Edits to a nanobody against a Wolbachia leucine-rich repeat protein

The target was a leucine-rich repeat domain-containing protein from Wolbachia.

Target sequence, possibly a single domain: MNFSEYVKENKLFLTNVRVDINQLISFLQENKNITELSLENCHIGDEGAKALADGNLTNLTLLDLNSNHIG

Starting nanobody, numbered sequentially like the target: QVQLQESGGGLVQAGGSLRLSCAASGNIRFILYAGWYRQAPGKEREFVASIRSNGGTNYADSVKGRFTISRDNAKNTVYLQMNSLKPEDTAVYYCAVLKLSDRIRLNEPSYWGQGTQVTVSS

Predicted complex (target, then binder):
Amino acid sequence: MNFSEYVKENKLFLTNVRVDINQLISFLQENKNITELSLENCHIGDEGAKALADGNLTNLTLLDLNSNHIG
Amino acid sequence: QVQLQESGGGLVQAGGSLRLSCAASGNIRFILYAGWYRQAPGKEREFVASIRSNGGTNYADSVKGRFTISRDNAKNTVYLQMNSLKPEDTAVYYCAVLKLSDRIRLNEPSYWGQGTQVTVSS
């Protein structure tokens, strides 16, 4: 997946796609201008959200996980 | 939903040590990180230390090498070992956690304790 196609300014927004969490974490680590991540209906789940939070993504300030069955 | 109770604060002479504890209760599943913040009179609350669910830690530059954050998952308790205390460490210390939710501001804890006073005399 080419994550850069879904970037607008400081935001990465994905909807209705399956996301490889490890590839996403690597992309965010390489693109520190991205501070906001929205993953609408991307099948992230609790484990995916925990992985994003644990990834030491120091520039990421907002994580919006709408419709990912969190909790 | 989550209750946090700090303990271990008090009065200590400069150069001394204190260990703060934060016991968590209630719905404590899916805590992404726990941490300590402090607020001195007339100042804004500032970050001190955090520990993530994977065990990774972060520290403010002003406390690195002197403070150590740790946790005991069996007791649902987070600790802050404060060594080589200085008068400028005087503050109310707050325990805080970020709980997993649909929308997360990663630098804004979702639950806070009431705080415990630490006073370091010269």
């Amino acid at each position: 997946m080419n994550f850069s196609e879904y970037v607008k300014e400081n935001k990465l927004f994905l909807t209705n796609v399956r996301v490889d969490i490890n590839q996403l974490i690597s992309f965010l680590q390489e693109n520190k201008n991205i501070t906001e991540l929205s993953l609408e209906n991307c099948h992230i789940g609790d484990e995916g959200a925990k992985a994003l939070a644990d990834g030491n993504l120091t520039n990421l300030t907002l994580l919006d996980l709408n419709s990912n069955h969190i909790g | 939903q989550v209750q946090l109770q700090e303990s271990g604060g008090g009065l200590v002479q400069a150069g001394g040590s204190l260990r703060l504890s934060c016991a968590a209760s209630g719905n404590i599943r899916f805590i992404l990180y726990a941490g300590w913040y402090r607020q001195a009179p007339g100042k804004e609350r500032e970050f001190v230390a955090s520990i993530r669910s994977n065990g990774g830690t972060n520290y403010a530059d002003s406390v690195k090498g002197r403070f150590t954050i740790s946790r005991d998952n069996a007791k649902n308790t987070v600790y802050l070992q404060m060594n080589s205390l200085k008068p400028e460490d005087t503050a109310v210390y707050y325990c805080a956690v970020l709980k997993l939710s649909d929308r997360i501001r990663l630098n804004e804890p979702s639950y806070w304790g009431q705080g415990t006073q630490v006073t370091v005399s010269s």

All structures and changes in binding described here were computed, and none was measured.

The first mutant, F30H with N54Y, left predicted affinity about the same. In the binder's CDR1, F30 had rested against target D46, and the histidine hydrogen-bonded to it instead. In CDR2, the tyrosine gave up N54's hydrogen bond to the backbone of target D54 and lay against target K50 and D54. Binder L32 and L106 gained contacts with target K50 and A53, respectively. These exchanges may have offset one another, and the starting sequence remained the working design.

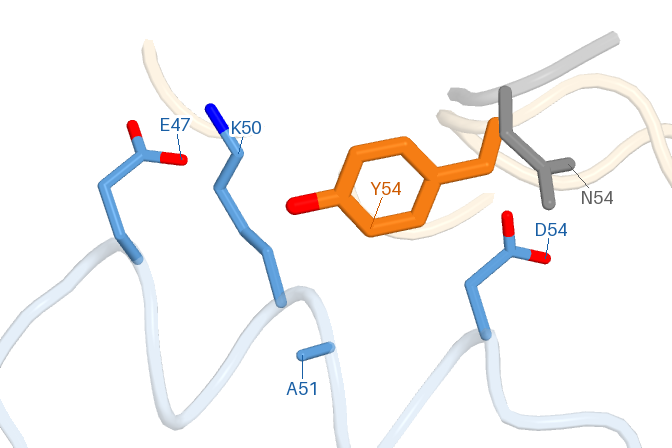
N54Y, with the old side chain in gray, the new one in orange, and target E47, K50, A51 and D54 in blue. In every panel, a dashed line is a polar contact in that particular model; some don't hold up in repeat predictions, and the text doesn't count them.

Combining S101P and L106F in CDR3 lowered predicted affinity. Binder S101 had only grazed target L65 and I70, whereas L106 had leaned on target L60 and made a main-chain hydrogen bond with target T61. The mutant could not be placed reliably and was dropped. Proline restricts the backbone and might have distorted the loop, but the two edits were not separated.

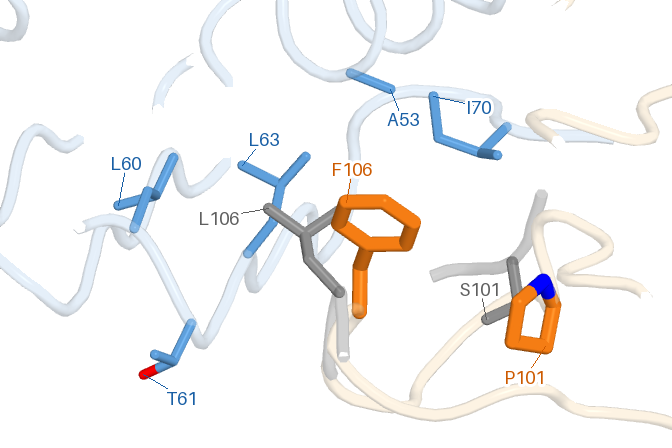
L106F and S101P, overlaid on the earlier design's pose, with target A53, L60, T61, L63 and I70.

The mutant bearing F30Y, N58T and L106K was inferior by the score and was discarded. Binder N58 had made no lasting contact, while F30 had met target D46 and L106 target L60. No dependable complex emerged. A charged lysine would plausibly suit the hydrophobic surface at target L60 poorly, although the other edits could have contributed.

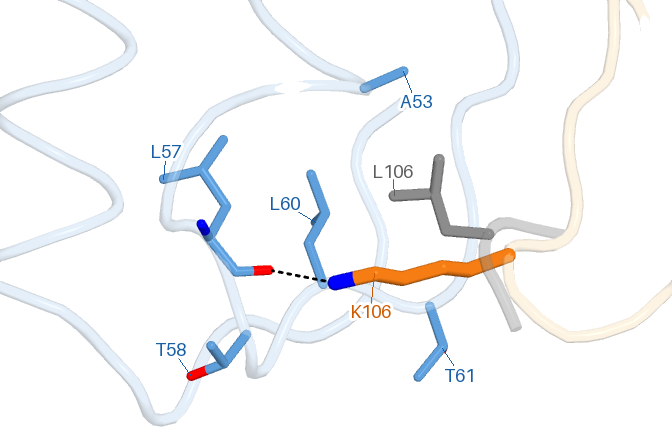
L106K beside target A53, L57, T58, L60 and T61.

L100I together with L106F raised predicted affinity. Binder L100 had contacted target D46, A49 and I70, and the isoleucine sat instead against the nonpolar helix residues A49, L52 and A53, while binder F30 picked up target I70. F106 preserved the backbone bond to target T61 and extended its packing from target L60 through L63. Both new side chains appeared to fit hydrophobic surface better, and both entered the working design. The result also made S101P the likelier cause of the earlier loss with L106F.

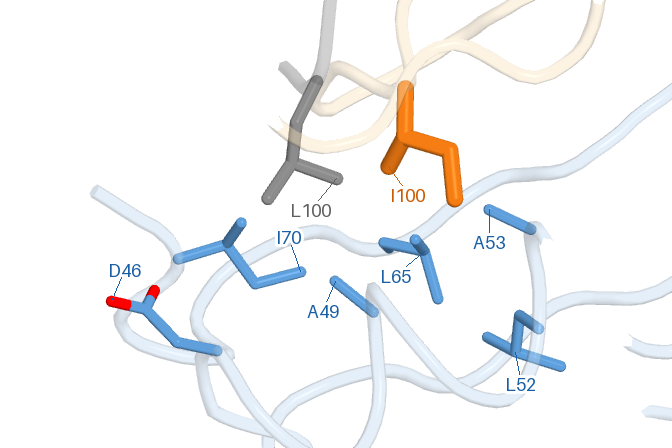
L100I among target D46, A49, L52, A53, L65 and I70.

The pair L32D and S101R was expected to hurt binding greatly and was not kept. In CDR1, L32 had covered target A53, and in CDR3, S101 had scarcely reached target L65. The mutant's position was uncertain, but pressing a carboxylate against alanine would probably strip it of water without supplying a polar partner. The arginine's share was unknown.

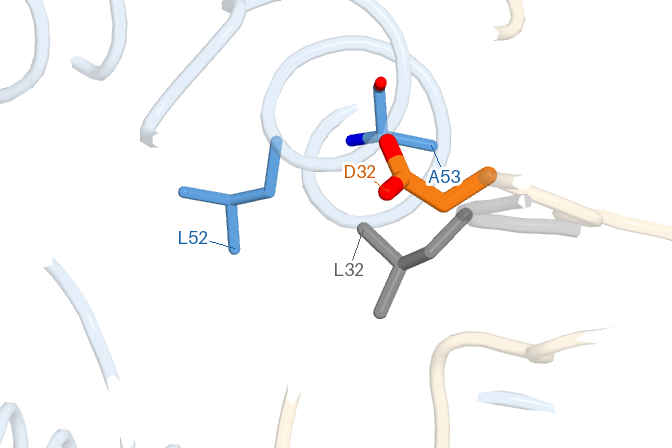
L32D next to target L52 and A53.

With S53N and S101Y, predicted affinity was lower. The hydrogen bond from CDR2 residue S53 to the backbone of target A53 disappeared, and the asparagine merely brushed target A53 and D54. Binder Y101 engaged target L65 as little as serine had, although binder R105 gained contact with target L62. The larger residue at binder position 53 may have fitted poorly so near the target helix. Neither edit was retained.

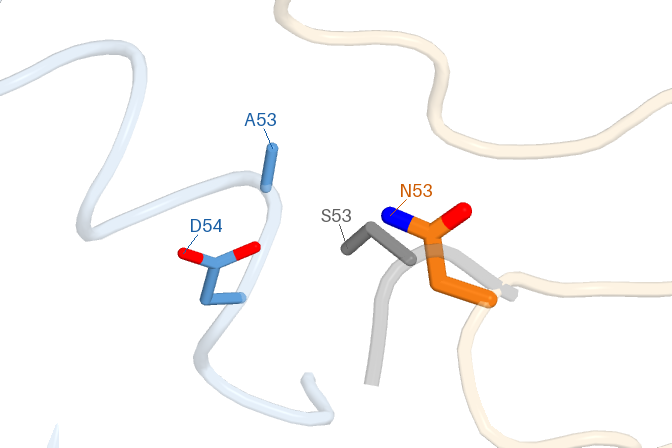
S53N with target A53 and D54.

A CDR3 mutant carrying I100F, S101L and R103W was far inferior by the score and was set aside. Binder I100 had fitted against target A49, L52 and A53, S101 had been peripheral, and R103 had lain across target L62 while forming a salt bridge with target D64. Modelling gave no trustworthy arrangement. Tryptophan cannot form that salt bridge, and phenylalanine may have been too bulky beside the helix.

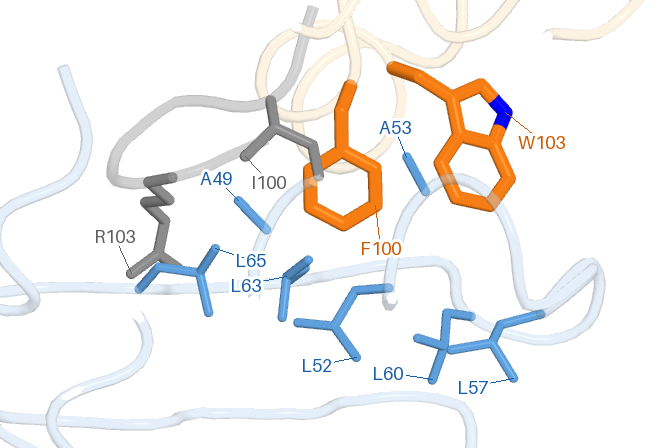
I100F and R103W with target A49, L52, A53, L57, L60, L63 and L65.

Predicted affinity was much lower for I100F, D102E and I104G, which were also rejected. Binder D102 and I104 had paired, backbone to backbone, with target L65 and L63, as neighboring strands do, and the I104 side chain had touched L63. The mutant had no well-defined binding mode. Glycine removed that side chain and could have loosened the pairing, adding to any crowding from F100.

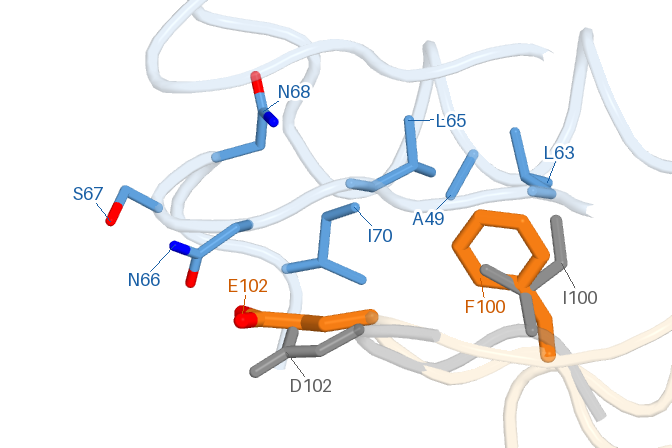
I100F and D102E near target A49, L63, L65, N66 and I70.

The CDR1 edits N27D, I31Y and L32E were expected to hurt severely and were not adopted. Binder N27 and I31 had only skimmed target G71 and A53, respectively, while L32 had made firmer contact with A53. As with L32D, an acid at position 32 accompanied the loss of a reliable model. Repulsion from target D54 was one possibility, but neither mutant tested the acid alone.

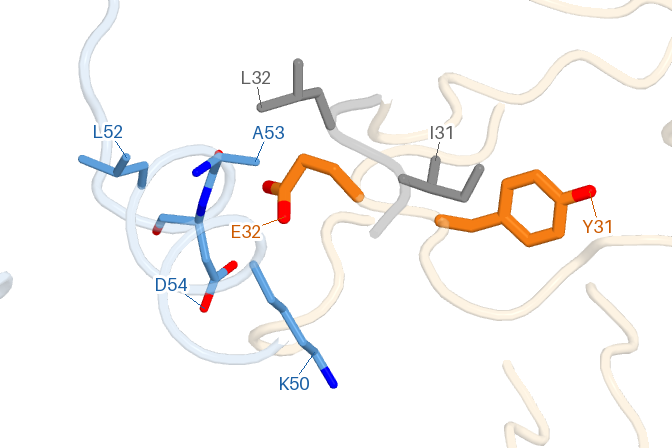
L32E and I31Y beside target K50, L52, A53 and D54.

R52Y, N54H and R105Y gave a mutant that was superior by the score. Binder R105 had hardly engaged target T61 and L62, whereas the tyrosine settled onto L62, a reasonable nonpolar partner for a ring. In CDR2, H54 packed against target N56 in place of a hydrogen bond, and Y52 made no persistent contact where arginine had made marginal ones. Binder S53 lost its bond to the target A53 backbone, and I100 lost target A49 and L52, so the contacts only partly explained the gain. All three edits were carried forward.

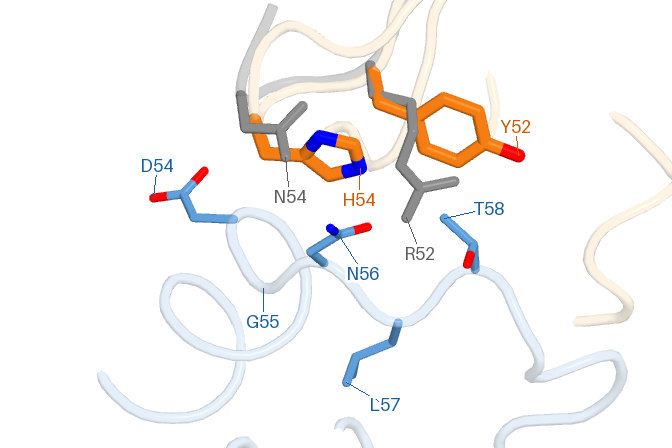
N54H and R52Y with target D54, G55, N56, L57 and T58.

On its own, S53G was expected to help. The serine had by now been hydrogen-bonded to target D54, and the glycine barely met the target. However, binder Y52 came to lie across target N56, L57 and T58, even as binder L32 and H54 lost their packing with target A53 and N56. Glycine's small size or backbone freedom probably let CDR2 settle differently, outweighing the lost bond. The edit joined the working design.

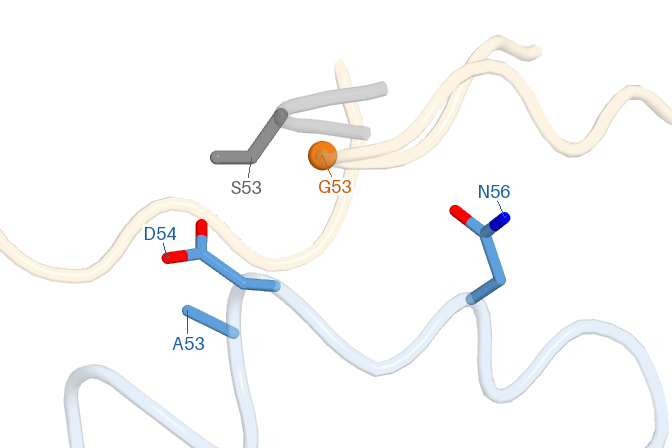
S53G near target A53, D54 and N56.

F30V with D102S sharply lowered predicted affinity. The ring of binder F30 had spanned target D46, A49, K50 and I70, but valine only grazed K50. Binder R29 traded its salt bridge with target D46 for a backbone hydrogen bond to K50, L32 gained target K50 and A53, and Y52 lost target N56 and L57. Because S102 kept the main-chain bond to target L65, the missing ring seemed the likelier cause. The working design was unchanged.

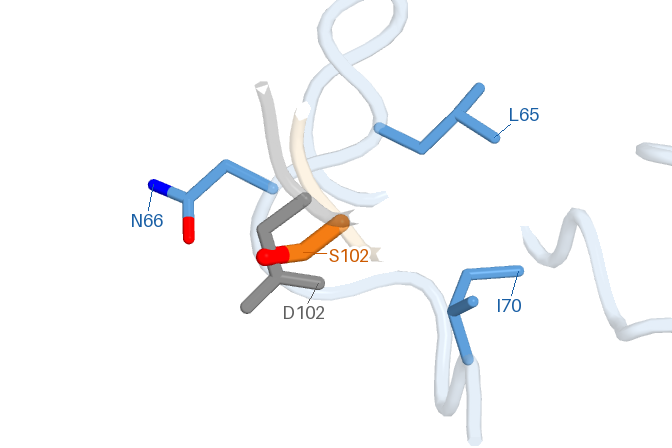
D102S with target L65, N66 and I70.

The combination of F30V, I31V and I104M was far inferior by the score and was abandoned. It yielded no credible placement. Binder I31 had been marginal at target A53, so suspicion fell on the loss of F30's broad contact and on the replacement of I104, whose branched side chain had nestled against target L63 and L65. A more flexible methionine might have filled that space less well.

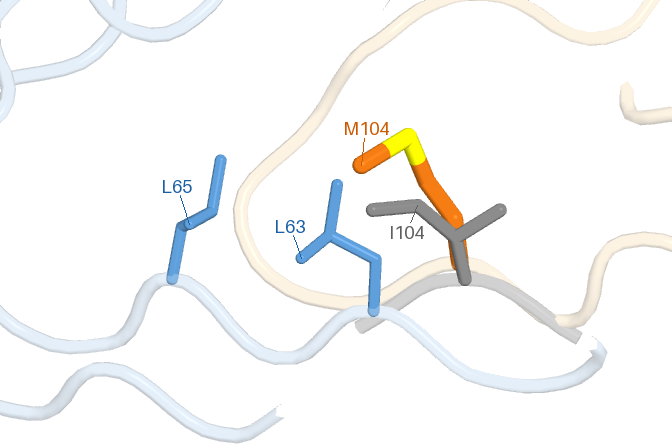
I104M against target L63 and L65.

For Y52R, S101G and F106L, predicted affinity was much lower. Binder Y52 had covered target N56, L57 and T58, whereas arginine scarcely reached T58, and backbone hydrogen bonds from binder H54, G55 and G56 to target N56 vanished. L106 kept the same partners as phenylalanine, and G101 stayed peripheral. New packing of binder L32 on target A53 and R103 on target D64 did not compensate. The contacts pointed toward CDR2 without clearing the CDR3 edits, and none of the three was kept.

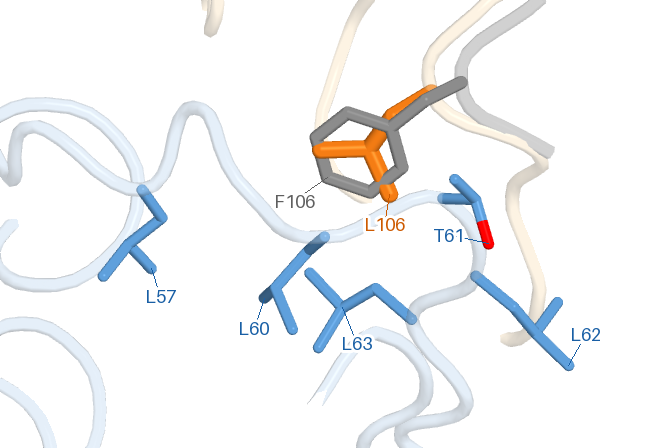
F106L among target L57, L60, T61, L62 and L63.

Introducing I28T and G56T gave higher predicted affinity. CDR1 position 28 had no stable contact before or after. In CDR2, G56 had made a backbone hydrogen bond to target N56, and the threonine instead rested against target T58. Binder H54 packed against target G55 and N56 but lost a bond to the target D54 backbone, and Y52 released target N56 and L57. The added side chain may have improved the loop's fit, though it was not tested alone. Both edits entered the working design.

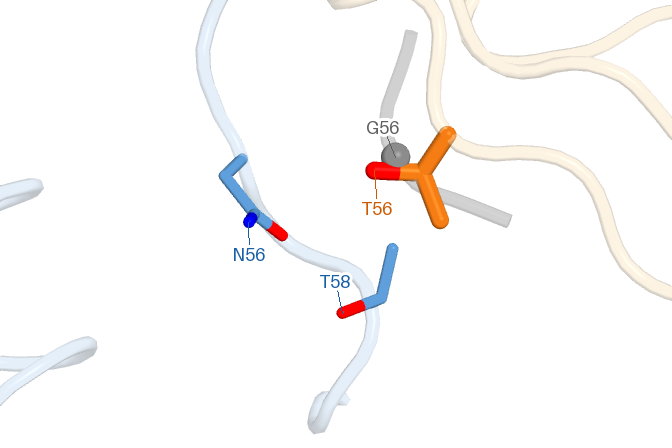
G56T beside target N56 and T58.

The single edit I104Y was expected to hurt greatly and was rejected. The binder's isoleucine had combined a main-chain bond to target L63 with hydrophobic packing on target L63 and L65. With tyrosine, no convincing complex formed, suggesting that a long, polar-tipped ring could not be accommodated while the backbones stayed paired.

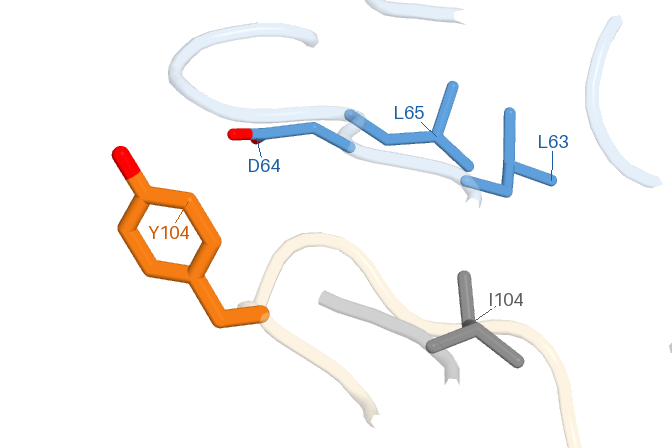
I104Y, overlaid on the earlier design's pose, with target L63, D64 and L65.

H54N paired with D102E was inferior by the score. The binder's asparagine retained target N56 but lacked the histidine's contact with target G55. E102 preserved the backbone bond to target L65, yet binder I104 no longer packed on that leucine. Either loss might have accounted for the decline, and neither edit was taken up.

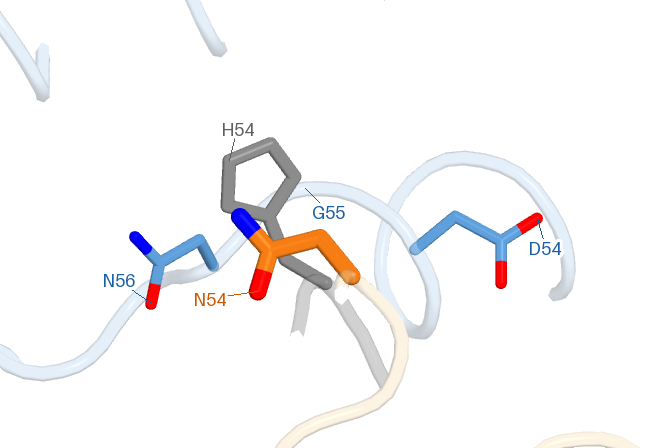
H54N with target D54, G55 and N56.

The best design overall carried I28T, R52Y, S53G, N54H, G56T, L100I, R105Y and L106F. Its predicted affinity was far higher than that of the starting nanobody, and its interface was modelled with confidence.

Final sequence: QVQLQESGGGLVQAGGSLRLSCAASGNTRFILYAGWYRQAPGKEREFVASIYGHGTTNYADSVKGRFTISRDNAKNTVYLQMNSLKPEDTAVYYCAVLKISDRIYFNEPSYWGQGTQVTVSS

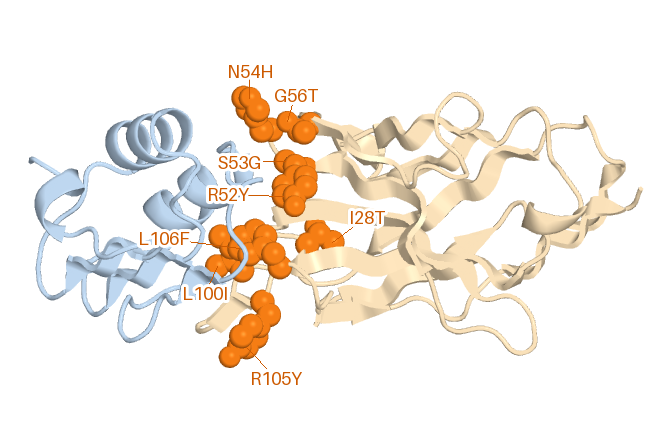
The whole final complex, with the target in pale blue, the binder in pale orange and side chains that differ from the start as orange spheres.

The predictions favored a binder whose CDR3 backbone paired with target L65, L63 and T61 through positions 102, 104 and 106, supported by well-fitted hydrophobic side chains. These were isoleucine at 100 against target A49, L52 and A53, isoleucine at 104 against L63 and L65, tyrosine at 105 on L62, and phenylalanine at 106 across L57 and L60 through L63. Binder R29 and R103 supplied positive charges for target D46 and D64, and a ring at binder position 30 bridged the target helix and I70. In CDR2, the favored arrangement was glycine at 53, with Y52 and T56 against target T58 and H54 against target G55 and N56.

The clearest edit to avoid, according to the predictions, was I104Y. Other disfavored choices appeared only in combinations and were therefore less certain: acids at binder position 32, valine at 30, phenylalanine at 100, proline at 101, glutamate at 102, tryptophan at 103, glycine or methionine at 104, and lysine at 106.